An asparagine sits at the start of a short loop in our target, flanked by a glycine and a glutamate, with a side-chain amide that can both give and accept hydrogen bonds. It belongs to a bacterial Phage-Barnase-EndoU-ColicinE5/D-RelE like nuclease 2 domain-containing protein.

Target sequence: MHLVSSKNSVPIRLTDERWMHITTGHPEVADYLYEILATIENPDVIYEGNENGLIAAKSFPELNAKFVVVIYKEVSASDGFVINAFLSSKKQEFEKKKVLWKQLT

The starting design, an 89-residue minibinder: DEFDDDFDSDDEREILFELLFDLIGDDILEDLLDRIDDADELRRILSGVPGLSEIEIRRIIRFWRRHPEEFRERVREYRERRRERRRRQ

A model of the two together, with the target as the first chain:
């Protein structure tokens, strides 16, 4: 199991079972576990999910035109978990969502 | 004809629907309620949702085929839950 602090300082769990489901649906992220954790801890932007989920996104130089997306929940101030993760190039579709937080450049 | 796409558990089904509804926009929610006549139209709508894998899309379509009224109820329930959350903000 992996654990990382969110932008709100909430511990977010990525269980081994959840990781298996994520990599089954999105095999392209199998080598990018640490980028996923970094996206939760230090995102470029956080979008509002519609079922109380949070959608963090981050670009990495090694991913070229793709960025990492992580969907997670904060159940309380002391607990949260990862729902899904994937690589995307559809930046315009995510930009339609409400921005909860964005890193200024 | 493959049945290996059935959900492993109720928990995995709930996680998949939470994922779908966290990603989907308001306009697509209305399309899901009003415009789905067949699997090809449902697949087209779901393909516009970034972050759904082809495996996840196929599982959602299979659920819709087997439980079309429950699928419609879930879409309606998520729309109402999201509207309630926004009224409280």
């Amino acid at each position: 199991m992996h654990l990382v602090s969110s932008k709100n300082s909430v511990p977010i769990r990525l269980t081994d079972e959840r990781w298996m489901h994520i990599t089954t649906g999105h095999p392209e992220v199998a080598d990018y576990l640490y980028e996923i954790l970094a996206t939760i801890e230090n995102p470029d932007v956080i979008y509002e999910g519609n079922e109380n989920g949070l959608i963090a996104a981050k670009s990495f130089p090694e991913l070229n035109a793709k960025f990492v997306v992580v969907i997670y929940k904060e159940v309380s101030a002391s607990d949260g978990f990862v729902i899904n993760a994937f690589l995307s190039s559809k930046k315009q579709e995510f930009e339609k969502k409400k921005v909860l937080w964005k890193q200024l450049t | 004809d493959e049945f290996d796409d059935d959900f492993d558990s109720d928990d995995e089904r709930e996680i998949l629907f939470e994922l779908l509804f966290d990603l989907i926009g308001d306009d697509i929610l209305e399309d899901l309620l009003d415009r789905i006549d067949d699997a090809d139209e449902l697949r087209r709508i779901l393909s516009g949702v970034p972050g759904l894998s082809e495996i996840e899309i196929r599982r959602i379509i299979r659920f819709w085929r087997r439980h079309p009224e429950e699928f419609r109820e879930r879409v309606r329930e998520y729309r109402e839950r999201r509207r309630e959350r926004r009224r409280r903000q």

Everything said here about binding, structures and outcomes alike, comes from computational prediction rather than measurement. Each design makes substitutions in the parent sequence, meaning the best binder so far. The first parent cannot be placed on the target with confidence.

Q: What does D22K do in the binder's first helix?

A: It scores below the parent sequence. The substitution turns a negative charge positive, but neither version docks convincingly, so contacts cannot explain the difference. Asp22 stays.

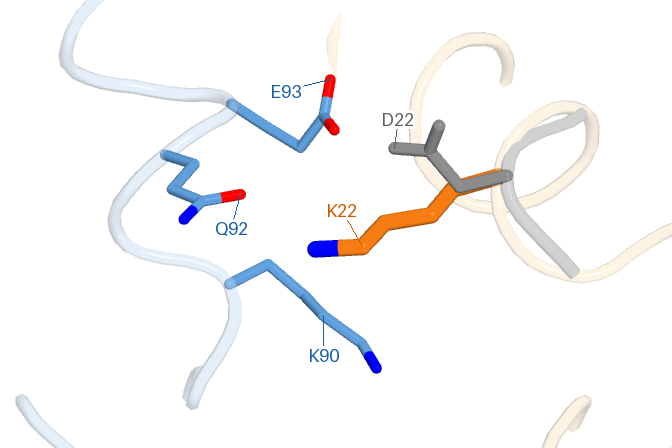
D22K near target Lys90, Gln92 and Glu93, with the old binder laid onto the new pose, the old side chain gray, the new one orange and target residues blue. These views use one predicted model apiece and draw its polar contacts as dashes; a bond that most other predictions lack is treated as absent in the text.

Q: How about L19A, in the same helix?

A: This design scores far above the parent sequence and replaces it. The binder now has a defined placement, with Ala19 grazing target Ile71, Ile83 and Asn84. A lone methyl group may let the helix settle against this largely hydrophobic patch more comfortably than leucine does.

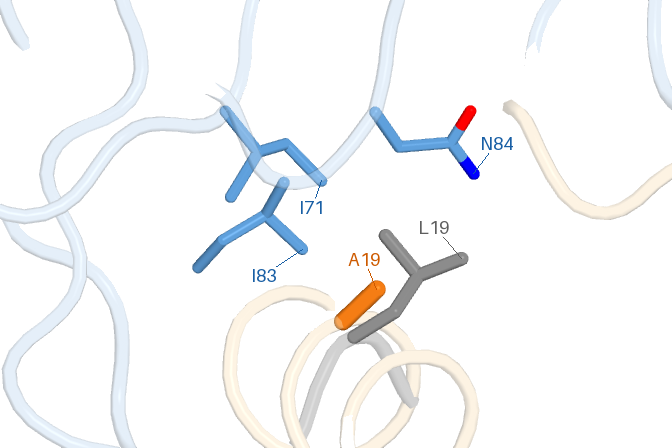
L19A beside target Ile71, Ile83 and Asn84.

Q: What happens with R44A in the third helix?

A: It falls far below the parent sequence. Neither side chain holds a steady contact with the target, so the effect is presumably indirect. Elsewhere, binder Glu12 loses its salt bridge to target Arg18, and binder Glu18 switches from target Lys73 to Arg18.

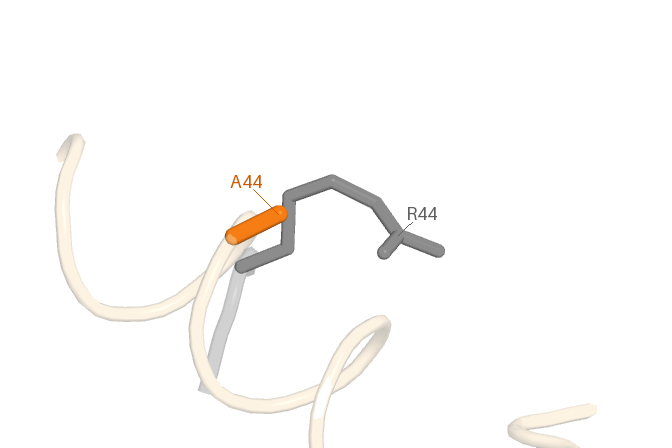
R44A, with no target residue close enough to draw.

Q: How does E18W+E56S fare?

A: Far below the parent sequence. Binder Glu18 had a salt bridge with target Lys73, while binder Glu56 hydrogen-bonded to target His26 and Asn84. With both carboxylates gone, the binder has no reliable placement, though either substitution could be responsible.

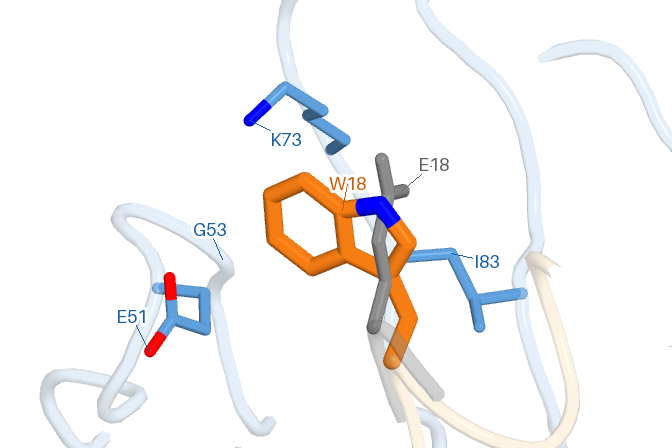
E18W among target Glu51, Gly53, Lys73 and Ile83.

Q: What about S9D, in a binder loop?

A: The design scores below the parent sequence. Neither serine nor aspartate keeps hold of the target here. A close approach between binder Glu12 and target Glu17 disappears, but separating like charges does not explain a setback.

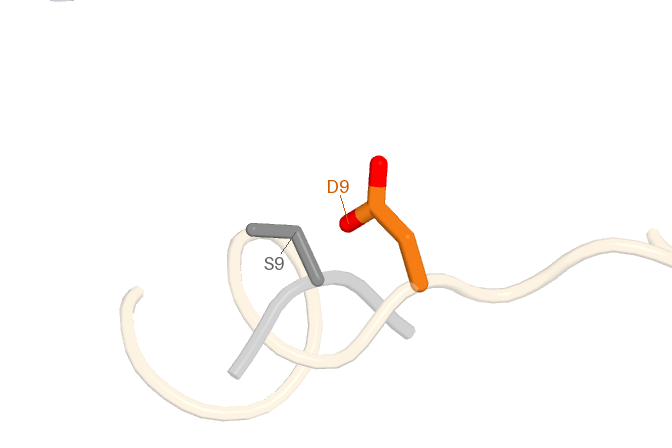
S9D, with no target residue within drawing range.

Q: Where does E12W+G25Y land?

A: It lands far below the parent sequence. Binder Glu12 had lain against target His21 and paired with target Arg18, and binder Gly25 had brushed target Asn50. With two bulky aromatics in their place, the docking becomes uncertain, and their effects cannot be separated.

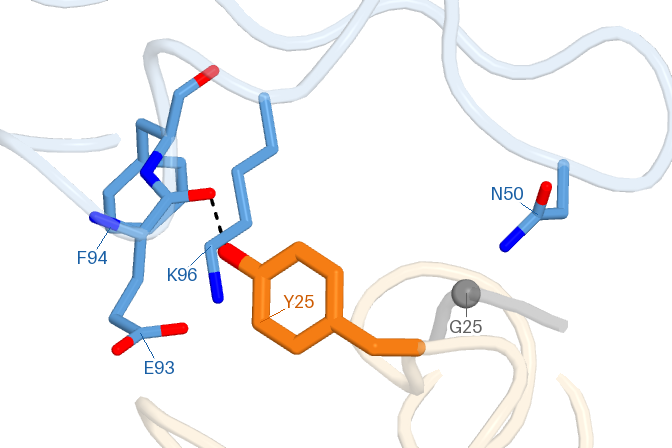
G25Y near target Asn50, Glu93, Phe94 and Lys96.

Q: What comes of E12K+A19L?

A: The pair scores far below the parent sequence. Binder Lys12 loses the glutamate's salt bridge to target Arg18 and finds no steady partner. The restored Leu19 presses against target Ile83 and Asn84, while binder Glu56 loses its hydrogen bond to target His26. This fits a preference for alanine at position 19, although the charge reversal may also contribute.

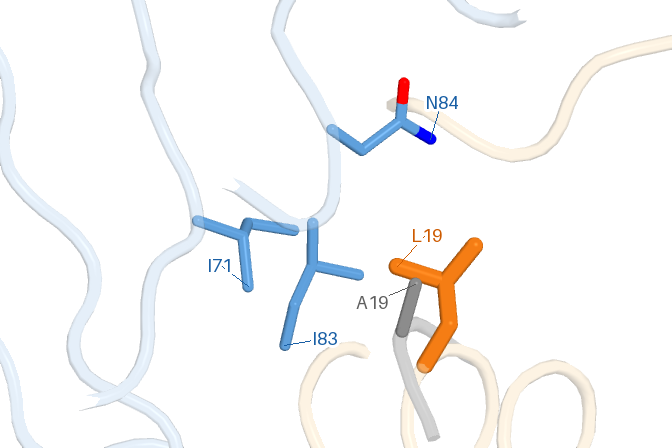
A19L beside target Ile71, Ile83 and Asn84.

Q: What does one added methyl group, G51A, do?

A: It puts the design far below the parent sequence. Binder Gly51 only skims target His26 and Phe86, yet with alanine the binder no longer docks reliably. Its loop may need a backbone shape that glycine adopts easily, or may lack room for a side chain.

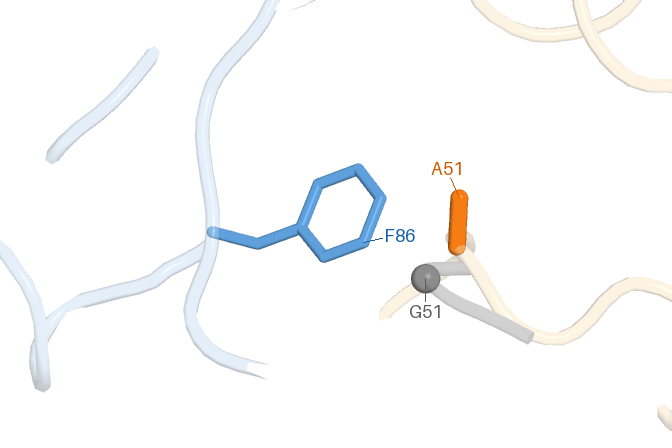
G51A next to target Phe86.

Q: And G25Y on its own?

A: It scores far below the parent sequence. The light contact between binder Gly25 and target Asn50 gives way to an uncertain placement, so tyrosine is enough to do this without E12W. This binder loop, too, may depend on glycine's small size or flexibility.

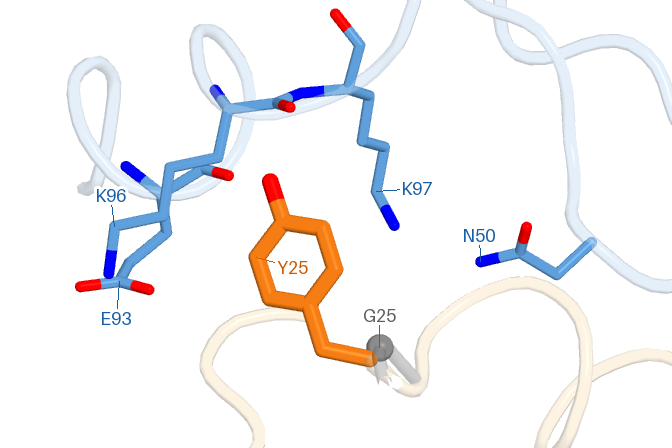
G25Y laid onto the earlier design's pose, near target Asn50, Glu93, Lys96 and Lys97.

Q: How does D22V+L32V compare?

A: It scores above the parent sequence, and both substitutions carry forward. Binder Asp22 had hydrogen-bonded to the target backbone from Asn50 through Gly53. Val22 keeps a backbone-to-backbone bond with target Asn50, still rests on Gly49 and Gly53, and now reaches the target's Ile55 and Ile71.

Hydrophobic packing plausibly outweighs the lost polar contacts, which include binder Glu12's bridge to target Arg18. Binder position 32, in the second helix, has no steady target contact before or after, but it could share the credit.

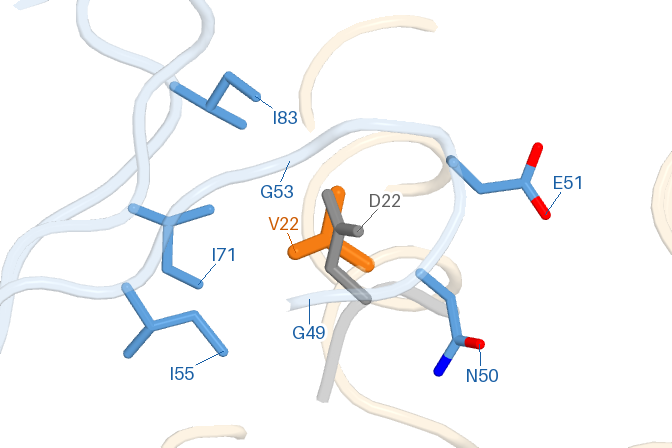
D22V among target Gly49, Asn50, Glu51, Gly53, Ile55, Ile71 and Ile83.

Q: What is the effect of E12D+R82Y?

A: The result is below the parent sequence. The shorter Asp12 loses contact with target His21 and sits near the like charge of target Glu17. In the binder's fifth helix, Tyr82 still leans on target Asn50 but lacks arginine's salt bridge to Glu51. Either change could be costly.

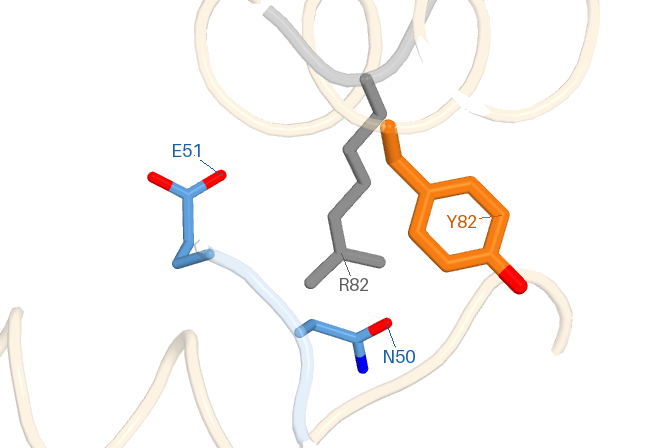
R82Y beside target Asn50 and Glu51.

Q: How does D8T+G25Y turn out?

A: It scores far below the parent sequence. Binder position 8 has no lasting target contact in either form. Tyr25 brushes target Glu93 and Lys96 instead of Asn50, and binder Arg82 loses its bridge to target Glu51. Given its earlier result alone, G25Y is the likelier cause.

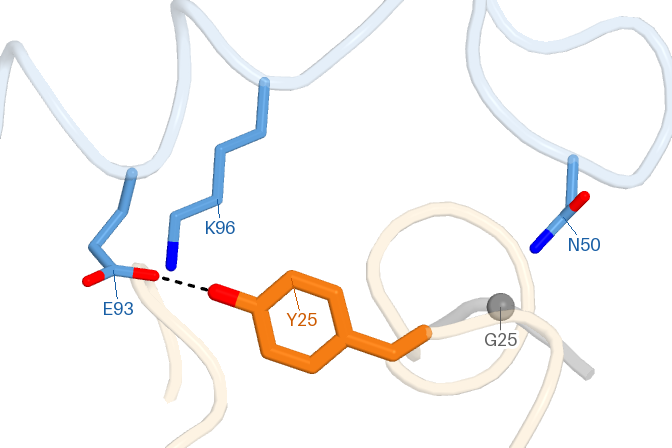
G25Y near target Asn50, Glu93 and Lys96.

Q: What does S9D do now that the binder carries Val22 and Val32?

A: This time it scores above the parent sequence and becomes the new parent. Where serine had no steady contact, Asp9 approaches target Glu17, a like-charge pairing unlikely to help in itself. The benefit may lie elsewhere: binder Glu12 regains its bridge to target Arg18 and binder Ile15 meets target Ile83, although binder Glu18 also nears the negative target Glu51. The same substitution can go either way in different backgrounds.

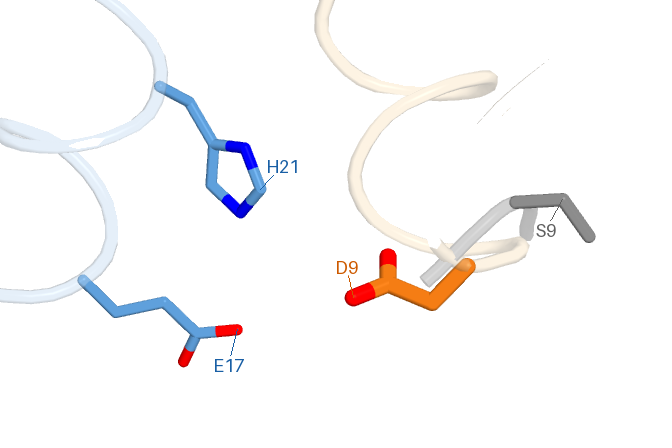
S9D near target Glu17 and His21.

Q: What follows from R82L?

A: The design drops far below the parent sequence. Leucine preserves the contact with target Asn50 but has no charge to pair with Glu51, which suggests that packing alone is insufficient here. The binder's first helix also changes partners, with Glu12 leaving target Arg18 and Ile15 trading target Ile83 for His21.

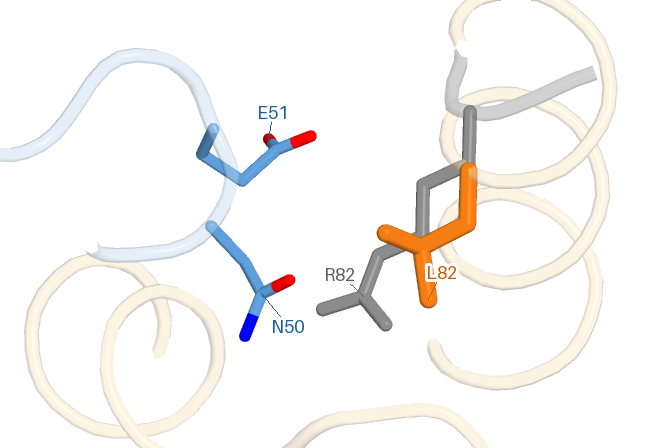
R82L beside target Asn50 and Glu51.

Q: How does a longer side chain, V22M, fare?

A: Methionine scores below the parent sequence. It touches target Gly49, Asn50, Gly53, Leu54 and Ile71, but gives up valine's contact with Ile55, and its backbone bonds to target Lys97 instead of Asn50. Binder Arg82 also loses its bridge to target Glu51. The extra length may nudge the binder out of register with this target loop.

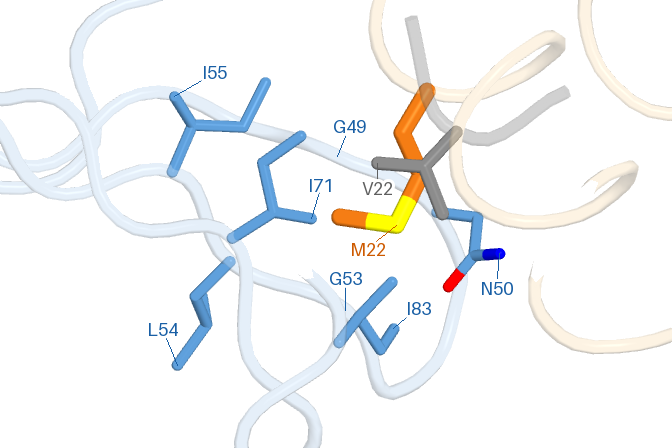
V22M among target Gly49, Asn50, Gly53, Leu54, Ile55, Ile71 and Ile83.

Q: What about R82Y by itself?

A: It scores far below the parent sequence. Like leucine, tyrosine stays against target Asn50 without bridging to Glu51, and the binder's first helix again loses its Glu12 bridge to target Arg18 and its Ile15 contact with target Ile83. Two quite different neutral side chains behave alike, pointing to arginine's charge as the useful feature.

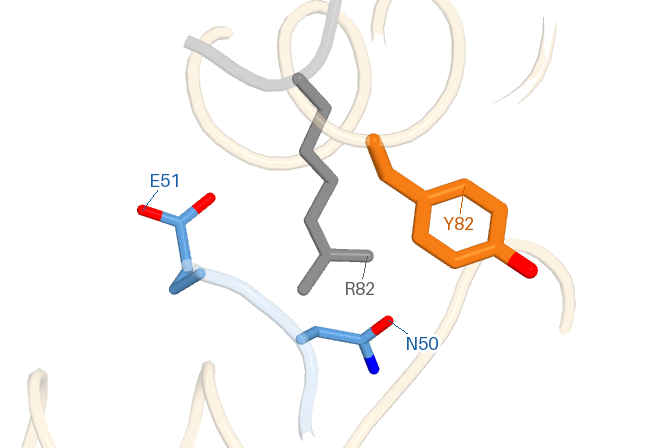
R82Y next to target Asn50 and Glu51.

The best design overall is S9D+L19A+D22V+L32V, which scores far above the start and has a confidently predicted interface.

Final sequence: DEFDDDFDDDDEREILFEALFVLIGDDILEDVLDRIDDADELRRILSGVPGLSEIEIRRIIRFWRRHPEEFRERVREYRERRRERRRRQ

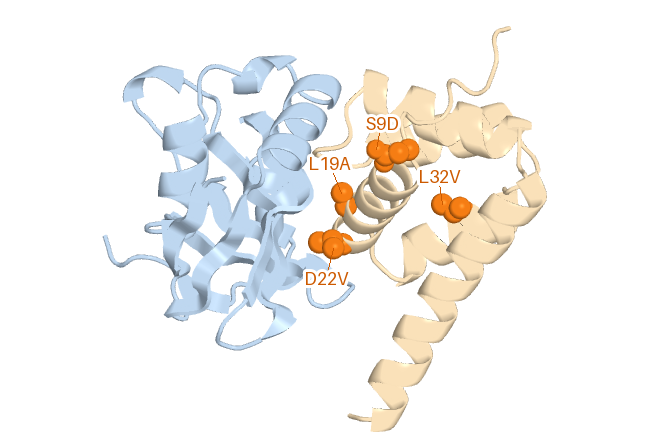
The final complex, with the target pale blue, the binder pale orange and side chains that differ from the start shown as orange spheres.

For this target, the predictions favor compact nonpolar side chains where the binder's first helix meets the target's isoleucines. Alanine at position 19 has the clearest support. Valine at 22 is preferred over methionine, reaching target Ile55 and Ile71 while its backbone bonds to Asn50. Nearby, binder Ile15 and Leu23 lie against target Ile83 and Ile71, respectively.

Around that patch, the modelled interface calls for matched polar partners: binder Glu12 for target Arg18 and His21, binder Glu18 for target Lys73, and binder Glu56 for target His26 and Asn84. These glutamates change only in paired substitutions, so their individual importance is inferred. Target Glu51 pairs with binder Arg81 and Arg82, and single substitutions support keeping the arginine at 82. Aspartate at 9 is favored only once Val22 and Val32 are present.

The changes to avoid, by these predictions, are leucine at binder position 19, leucine or tyrosine at 82, and added bulk at the loop glycines, whether tyrosine at 25 or merely alanine at 51. Binder Arg44 is also best kept, even though it has no steady contact with the target.